# Shaping a minibinder for an anti-sigma-factor antagonist

The binder covers a hydrophobic patch, bordered by charged side chains and a short run of serines, on an anti-sigma-factor antagonist from Methanofollis. It is a 75-residue minibinder with three helices. All structures and binding effects described here come from computation, not measurement.

Target sequence: MEDQRVAITERPAGDTSVISIVGRLDATSSAAASLALEQSISQGKHAIILDLSDLAYTSSSGLRVFLVALKQMRKAGGEVLIARPTPHVMEVFAIAGFDRIIPIYESVDEALAAAEKA

Starting binder: SEEEEERERIIEKLEKFFKAAKTEEGKEIIKKEEKEEKKVEKEEKRGKGEEARKRRKGIIALFLLLLLKLFLLND

A model of the two together, with the target as the first chain:
């Protein structure tokens, strides 16, 4: 079977964190990914940008990672933005409606510019 | 506004999906979804990418509907 790995890395960009999710989100990886993302969010940034350019796959279970992040940031008064979803991930977002609840950008720089104006 | 109301409706629907996903029945639905998606990945590696993409979309849509149905039965 294929590897079931997911990696989450973070870099600060002023009052924004750019968080990269790399690999695959499924039932076996989603809890760890959600925990890591929640810990990054709890550090008090006012915006997070989810860079999904290296997220090759998500199942319906993986979508919870994004909803939890959205709710946590909204509770804190901040925002979540998405940059560079792969075509497959974008199709999953469209089916679930995520493209209508989280802004999606073609680049991290565009997402950063949008977050700074907020 | 109409946009904010729509976002809240989508968020509520997703919350229902994930509440159902935590039940034992929901976990089995998730396992079946991922098993079916692994089959589609195997077909994709055999050069059937367009067919695999269409099937993957159908699989996601079906299992989100099944989770919503499960939530309504358990609510």

Each variant mutates the parent sequence, meaning the best binder so far, and is compared with it. Mutations carry forward only where stated.

## 1. Glu15Ile and Glu34Gln

Binder Glu15 forms a salt bridge with target Lys71, while Glu34 hydrogen-bonds to target Ser59 and the Ala27 backbone. What happens when both lose their charge?

The variant falls far behind in the prediction and finds no reliable binding position. Lost polar contacts may be responsible, but neither mutation can be blamed alone.

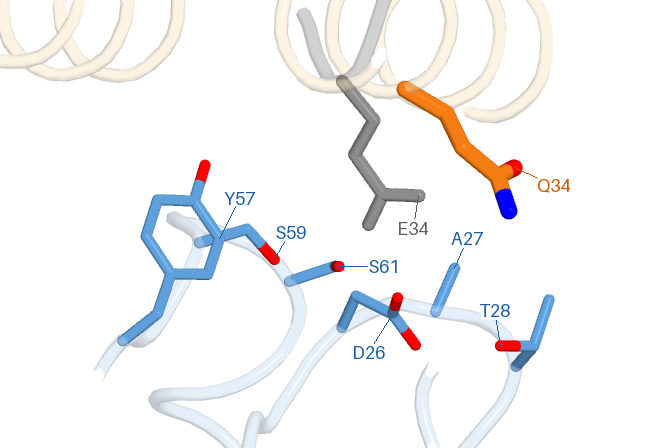
Glu34Gln, with the old side chain gray, the new one orange, and target residues including Asp26, Ala27 and Ser59 blue. Throughout, dashed lines are the polar contacts of just the one model drawn; some don't hold up in repeat predictions, and the text doesn't count them.

## 2. Glu4Asp and Arg7Lys

In helix 1, Glu4 makes no lasting target contact and Arg7 rests against target Ile101. Do two charge-preserving swaps matter?

They are predicted to be harmless. Asp4 stays off the target and Lys7 still meets Ile101, probably because lysine offers a similar hydrocarbon stem.

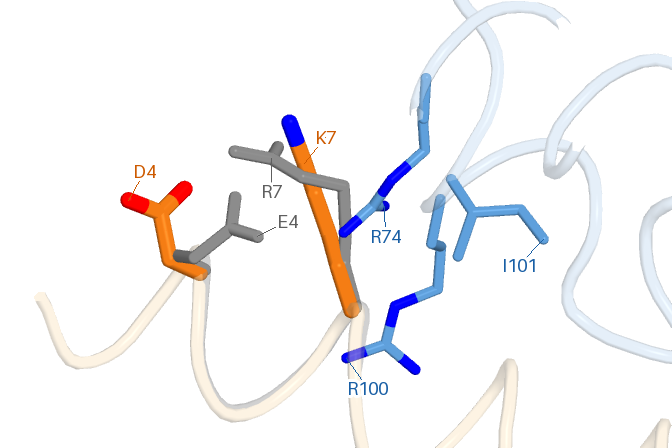
Arg7Lys and Glu4Asp, shown with target Arg74, Arg100 and Ile101.

## 3. Glu41Phe

Glu41 in helix 2 pairs with target Arg24. Can a ring stand in for that salt bridge?

The prediction is essentially unchanged. Phe41 lies against target Tyr57 and His88, so aromatic contact may offset the lost charge pair.

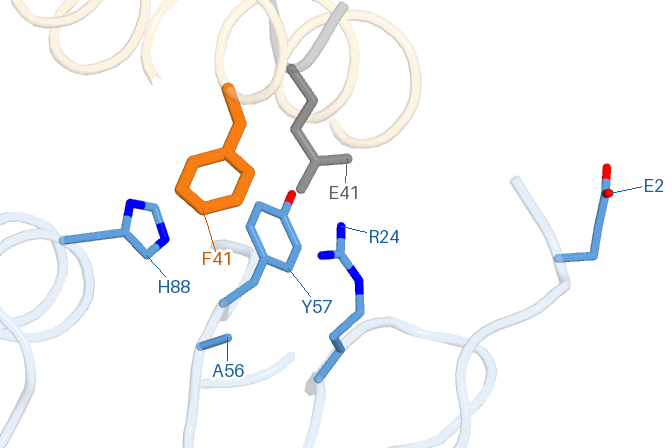
Glu41Phe beside target Arg24, Tyr57 and His88.

## 4. Ile30Met and Leu67Gln

Binder Ile30 touches target Ser61, and binder Leu67 grazes target Ser60. How do a longer chain at 30 and a polar one at 67 fare?

Together they are expected to hurt. Met30 shifts to Ser60, Gln67 has no stable partner, and binder Glu33 loses its packing against Ser60. Crowding is possible, though the two effects cannot be separated.

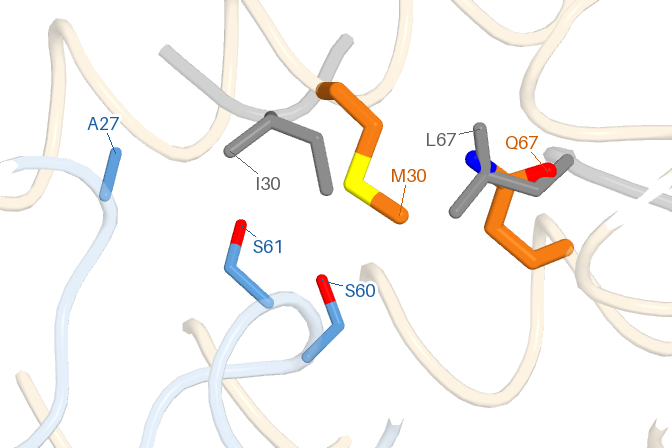
Ile30Met and Leu67Gln, with target Ala27, Ser60 and Ser61.

## 5. Ile30Tyr

What if only Ile30, sitting against target Ser61, changes, this time to tyrosine?

This variant scores below the parent sequence. Tyr30 reaches target Ser60 and Ser61, while binder Glu34 loses its hydrogen bonds. The ring may be too bulky for this spot.

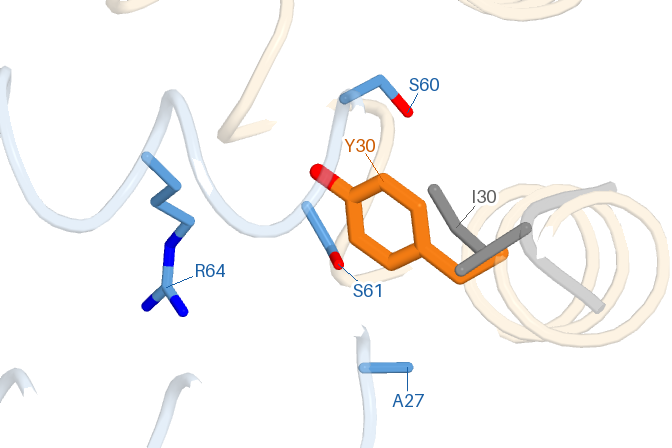
Ile30Tyr near target Ala27, Ser60, Ser61 and Arg64.

## 6. Glu6Thr and Arg53His

Binder Glu6 and Arg53 form salt bridges with target Arg100 and Glu91, respectively. What does replacing both do?

The variant comes out level in the prediction. Thr6 and His53 only brush those partners, suggesting that these bridges contribute little, as is common for exposed charge pairs.

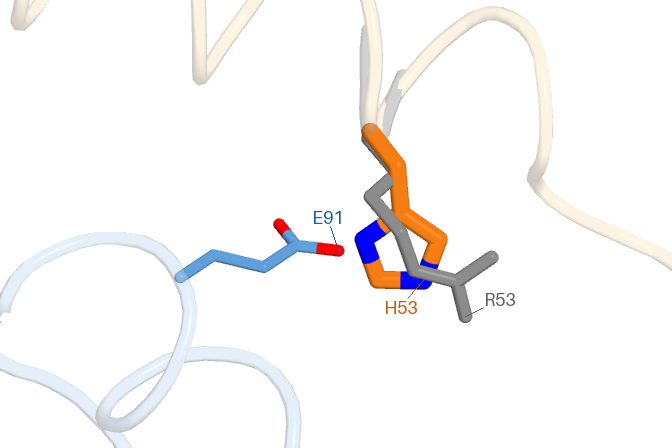
Arg53His next to target Glu91.

## 7. Phe18Trp and Lys38Tyr

Binder Phe18 nestles against target Leu63, Arg64 and Leu67, while Lys38 just reaches target Gln4. What comes of a larger ring at 18 and a new one at 38?

The pair is predicted to be neutral. Trp18 retains only the Arg64 contact, and Tyr38 finds no steady partner. The contacts do not explain why the reduced packing is tolerated.

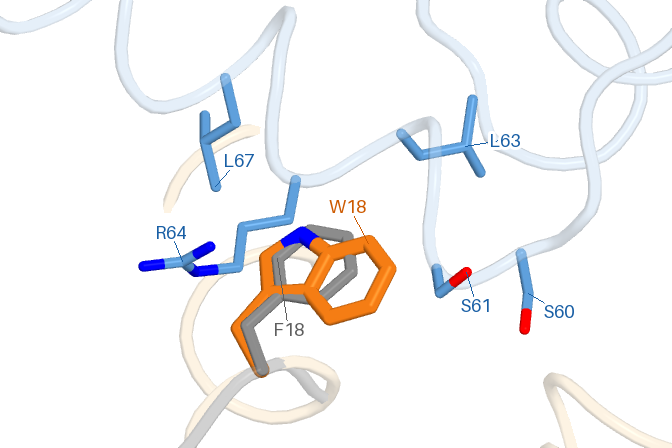
Phe18Trp among target Leu63, Arg64 and Leu67.

## 8. Lys57Arg

Lys57 in helix 3 lies along target Glu91 and Ile95. Does arginine change anything?

It scores about even with the parent sequence. Arg57 keeps both contacts and adds a salt bridge to Glu91, whose benefit may be cancelled by the cost of shedding water.

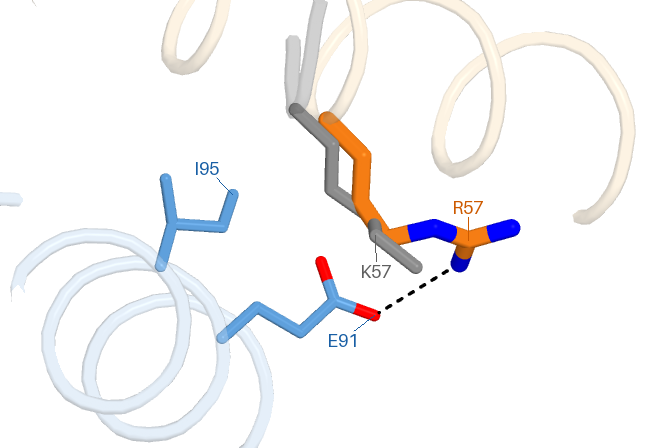
Lys57Arg alongside target Glu91 and Ile95.

## 9. Glu34Lys

Binder Glu34 hydrogen-bonds to target Ala27 and Ser59 but sits near the target's negative Asp26. What does reversing its charge do?

The mutation is predicted to be harmful. Lys34 forms no bridge with Asp26 and merely skims target Thr28. A likely reason is that lysine cannot accept a hydrogen bond from the Ala27 backbone.

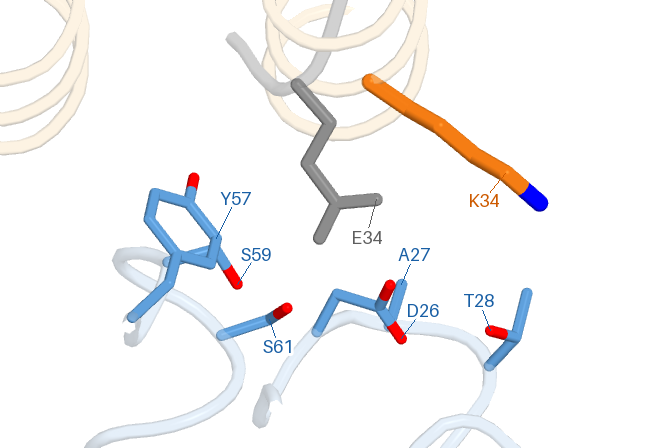
Glu34Lys with target Asp26, Ala27, Thr28 and Ser59.

## 10. Glu24Pro and Ile30Val

In helix 2, Glu24 has no regular target partner and Ile30 meets target Ser61. How do proline and the smaller valine fit?

They are expected neither to help nor to hurt. Pro24 stays off the interface and Val30 still reaches Ser61, so a compact aliphatic group seems sufficient.

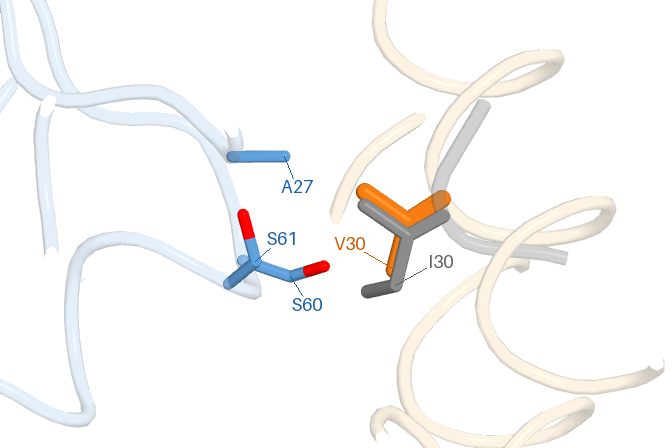
Ile30Val near target Ala27, Ser60 and Ser61.

## 11. Glu2Val and Phe63Val

Neither Glu2 in helix 1 nor Phe63 in helix 3 consistently touches the target. Does changing both to valine matter?

The variant comes out ahead in the prediction and becomes the parent sequence. Val2 remains unengaged and Val63 grazes target Ser60. Binder Leu64 moves from target Ser60 to Ile95, and Glu33 gains contact with target Ser59. The helices may settle differently, but neither mutation can take sole credit.

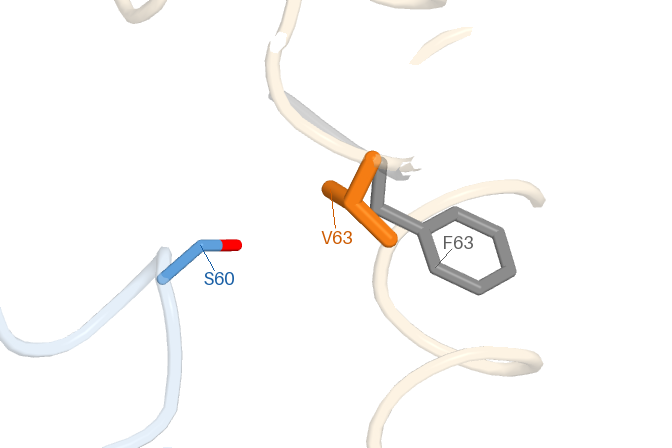
Phe63Val with target Ser60.

## 12. Glu33Arg

Glu33 in helix 2 rests on target Ser59 and Ser60, hydrogen-bonding to the latter's backbone and side chain. How does arginine do here?

It is expected to hurt badly. Arg33 holds no target contact, although binder Glu37 picks up a hydrogen bond to Ser60. That serine begins a target helix, where exposed backbone NH groups probably favor a carboxylate.

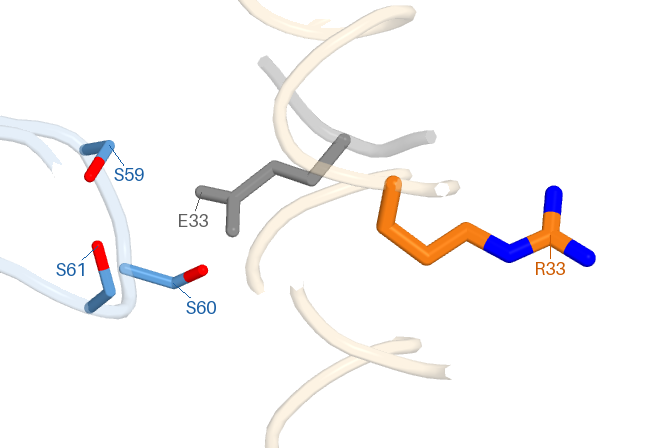
Glu33Arg by target Ser59, Ser60 and Ser61.

## 13. Ile30Leu

Binder Ile30 now only brushes target Ala27, Ser60 and Ser61. What about its isomer, leucine?

The swap is predicted to be harmless. Leu30 lightly touches both serines. Binder Glu34 loses its hydrogen bonds, but new salt bridges from binder Glu37 and Glu41 to target Arg24 and Arg5 may compensate.

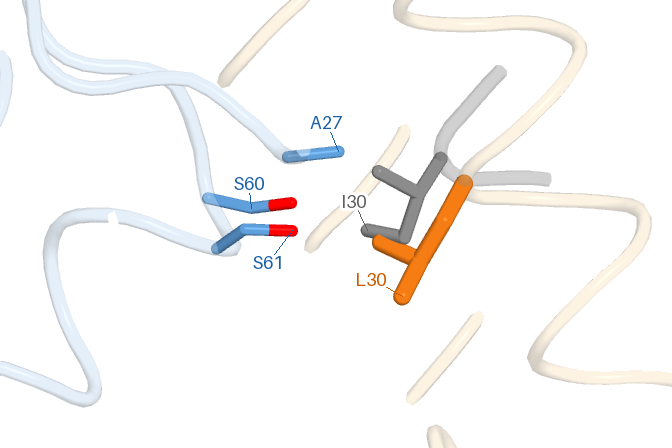
Ile30Leu beside target Ala27, Ser60 and Ser61.

## 14. Glu34Asp

In the parent sequence, Glu34 presses against target Asp26 while hydrogen-bonding to Ala27 and Ser59. What if it is shortened but stays acidic?

The mutation is predicted to be helpful and joins the parent sequence. Asp34 keeps the Ala27 backbone bond, gives up Ser59, and remains near Asp26 without pressing on it. Binder Glu37 and Glu41 gain bridges to target Arg24 and Arg5, perhaps because the shorter chain lets helix 2 reach them while still holding Ala27.

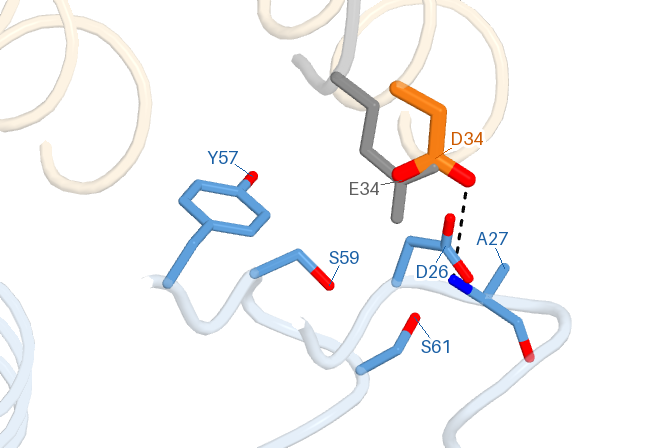
Glu34Asp with target Asp26, Ala27 and Ser59.

## 15. Glu37Gln

Binder Glu37 now pairs with target Arg24 and leans on target Tyr57. Can a neutral side chain of similar shape serve?

The variant scores far below the parent sequence. Gln37 keeps Tyr57 but loses the salt bridge, and the links from binder Asp34 to Ala27 and Glu41 to Arg5 also disappear. The charge seems to support this whole network.

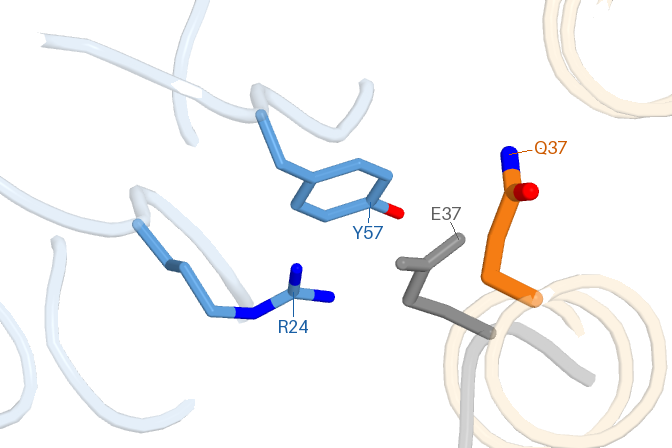
Glu37Gln next to target Arg24 and Tyr57.

## 16. Leu67Phe

Binder Leu67, in helix 3, now has no persistent target contact. Does a phenyl ring make a difference?

The prediction shows no clear change. Phe67 reaches target Ser60, but a small polar residue probably offers a ring little to grip.

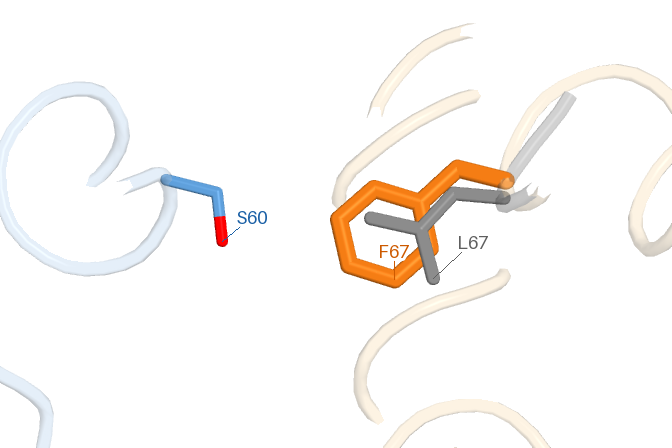
Leu67Phe with target Ser60.

## What this target wants from a binder

The best design carries Glu2Val, Glu34Asp and Phe63Val. It comes out far ahead of the start in the prediction, with a confidently modelled interface.

Final binder: SVEEEERERIIEKLEKFFKAAKTEEGKEIIKKEDKEEKKVEKEEKRGKGEEARKRRKGIIALVLLLLLKLFLLND

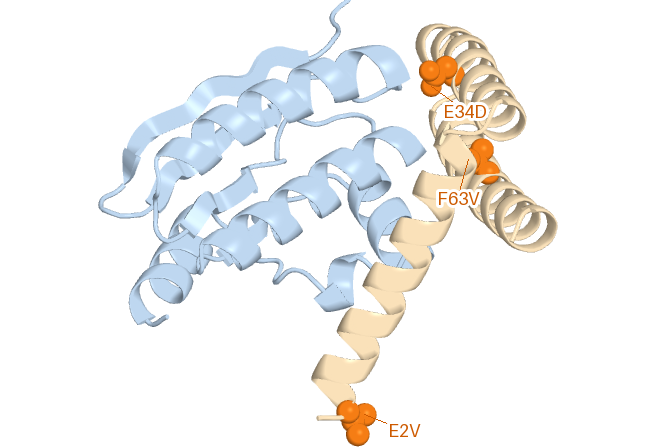
The final complex, with the target pale blue, the binder pale orange, and side chains changed from the start as orange spheres.

The predictions favor an acidic face on binder helix 2: Glu33 for target Ser60, the short Asp34 for the Ala27 backbone, and Glu37 for Arg24. They disfavor a positive charge at 33 or 34 and a neutral amide at 37. Binder position 30 accepts isoleucine, valine or leucine, while tyrosine is best avoided.

Binder Ile10, Ile11, Leu14, Phe18, Ile60 and Leu64 cover the modelled hydrophobic patch, which suggests keeping them nonpolar, though only Phe18 is varied here. Valines at 2 and 63 are favored as a pair. The salt bridges from binder positions 6, 41 and 53 appear replaceable in the starting design, and an added contact at 57 or 67 brings no predicted gain.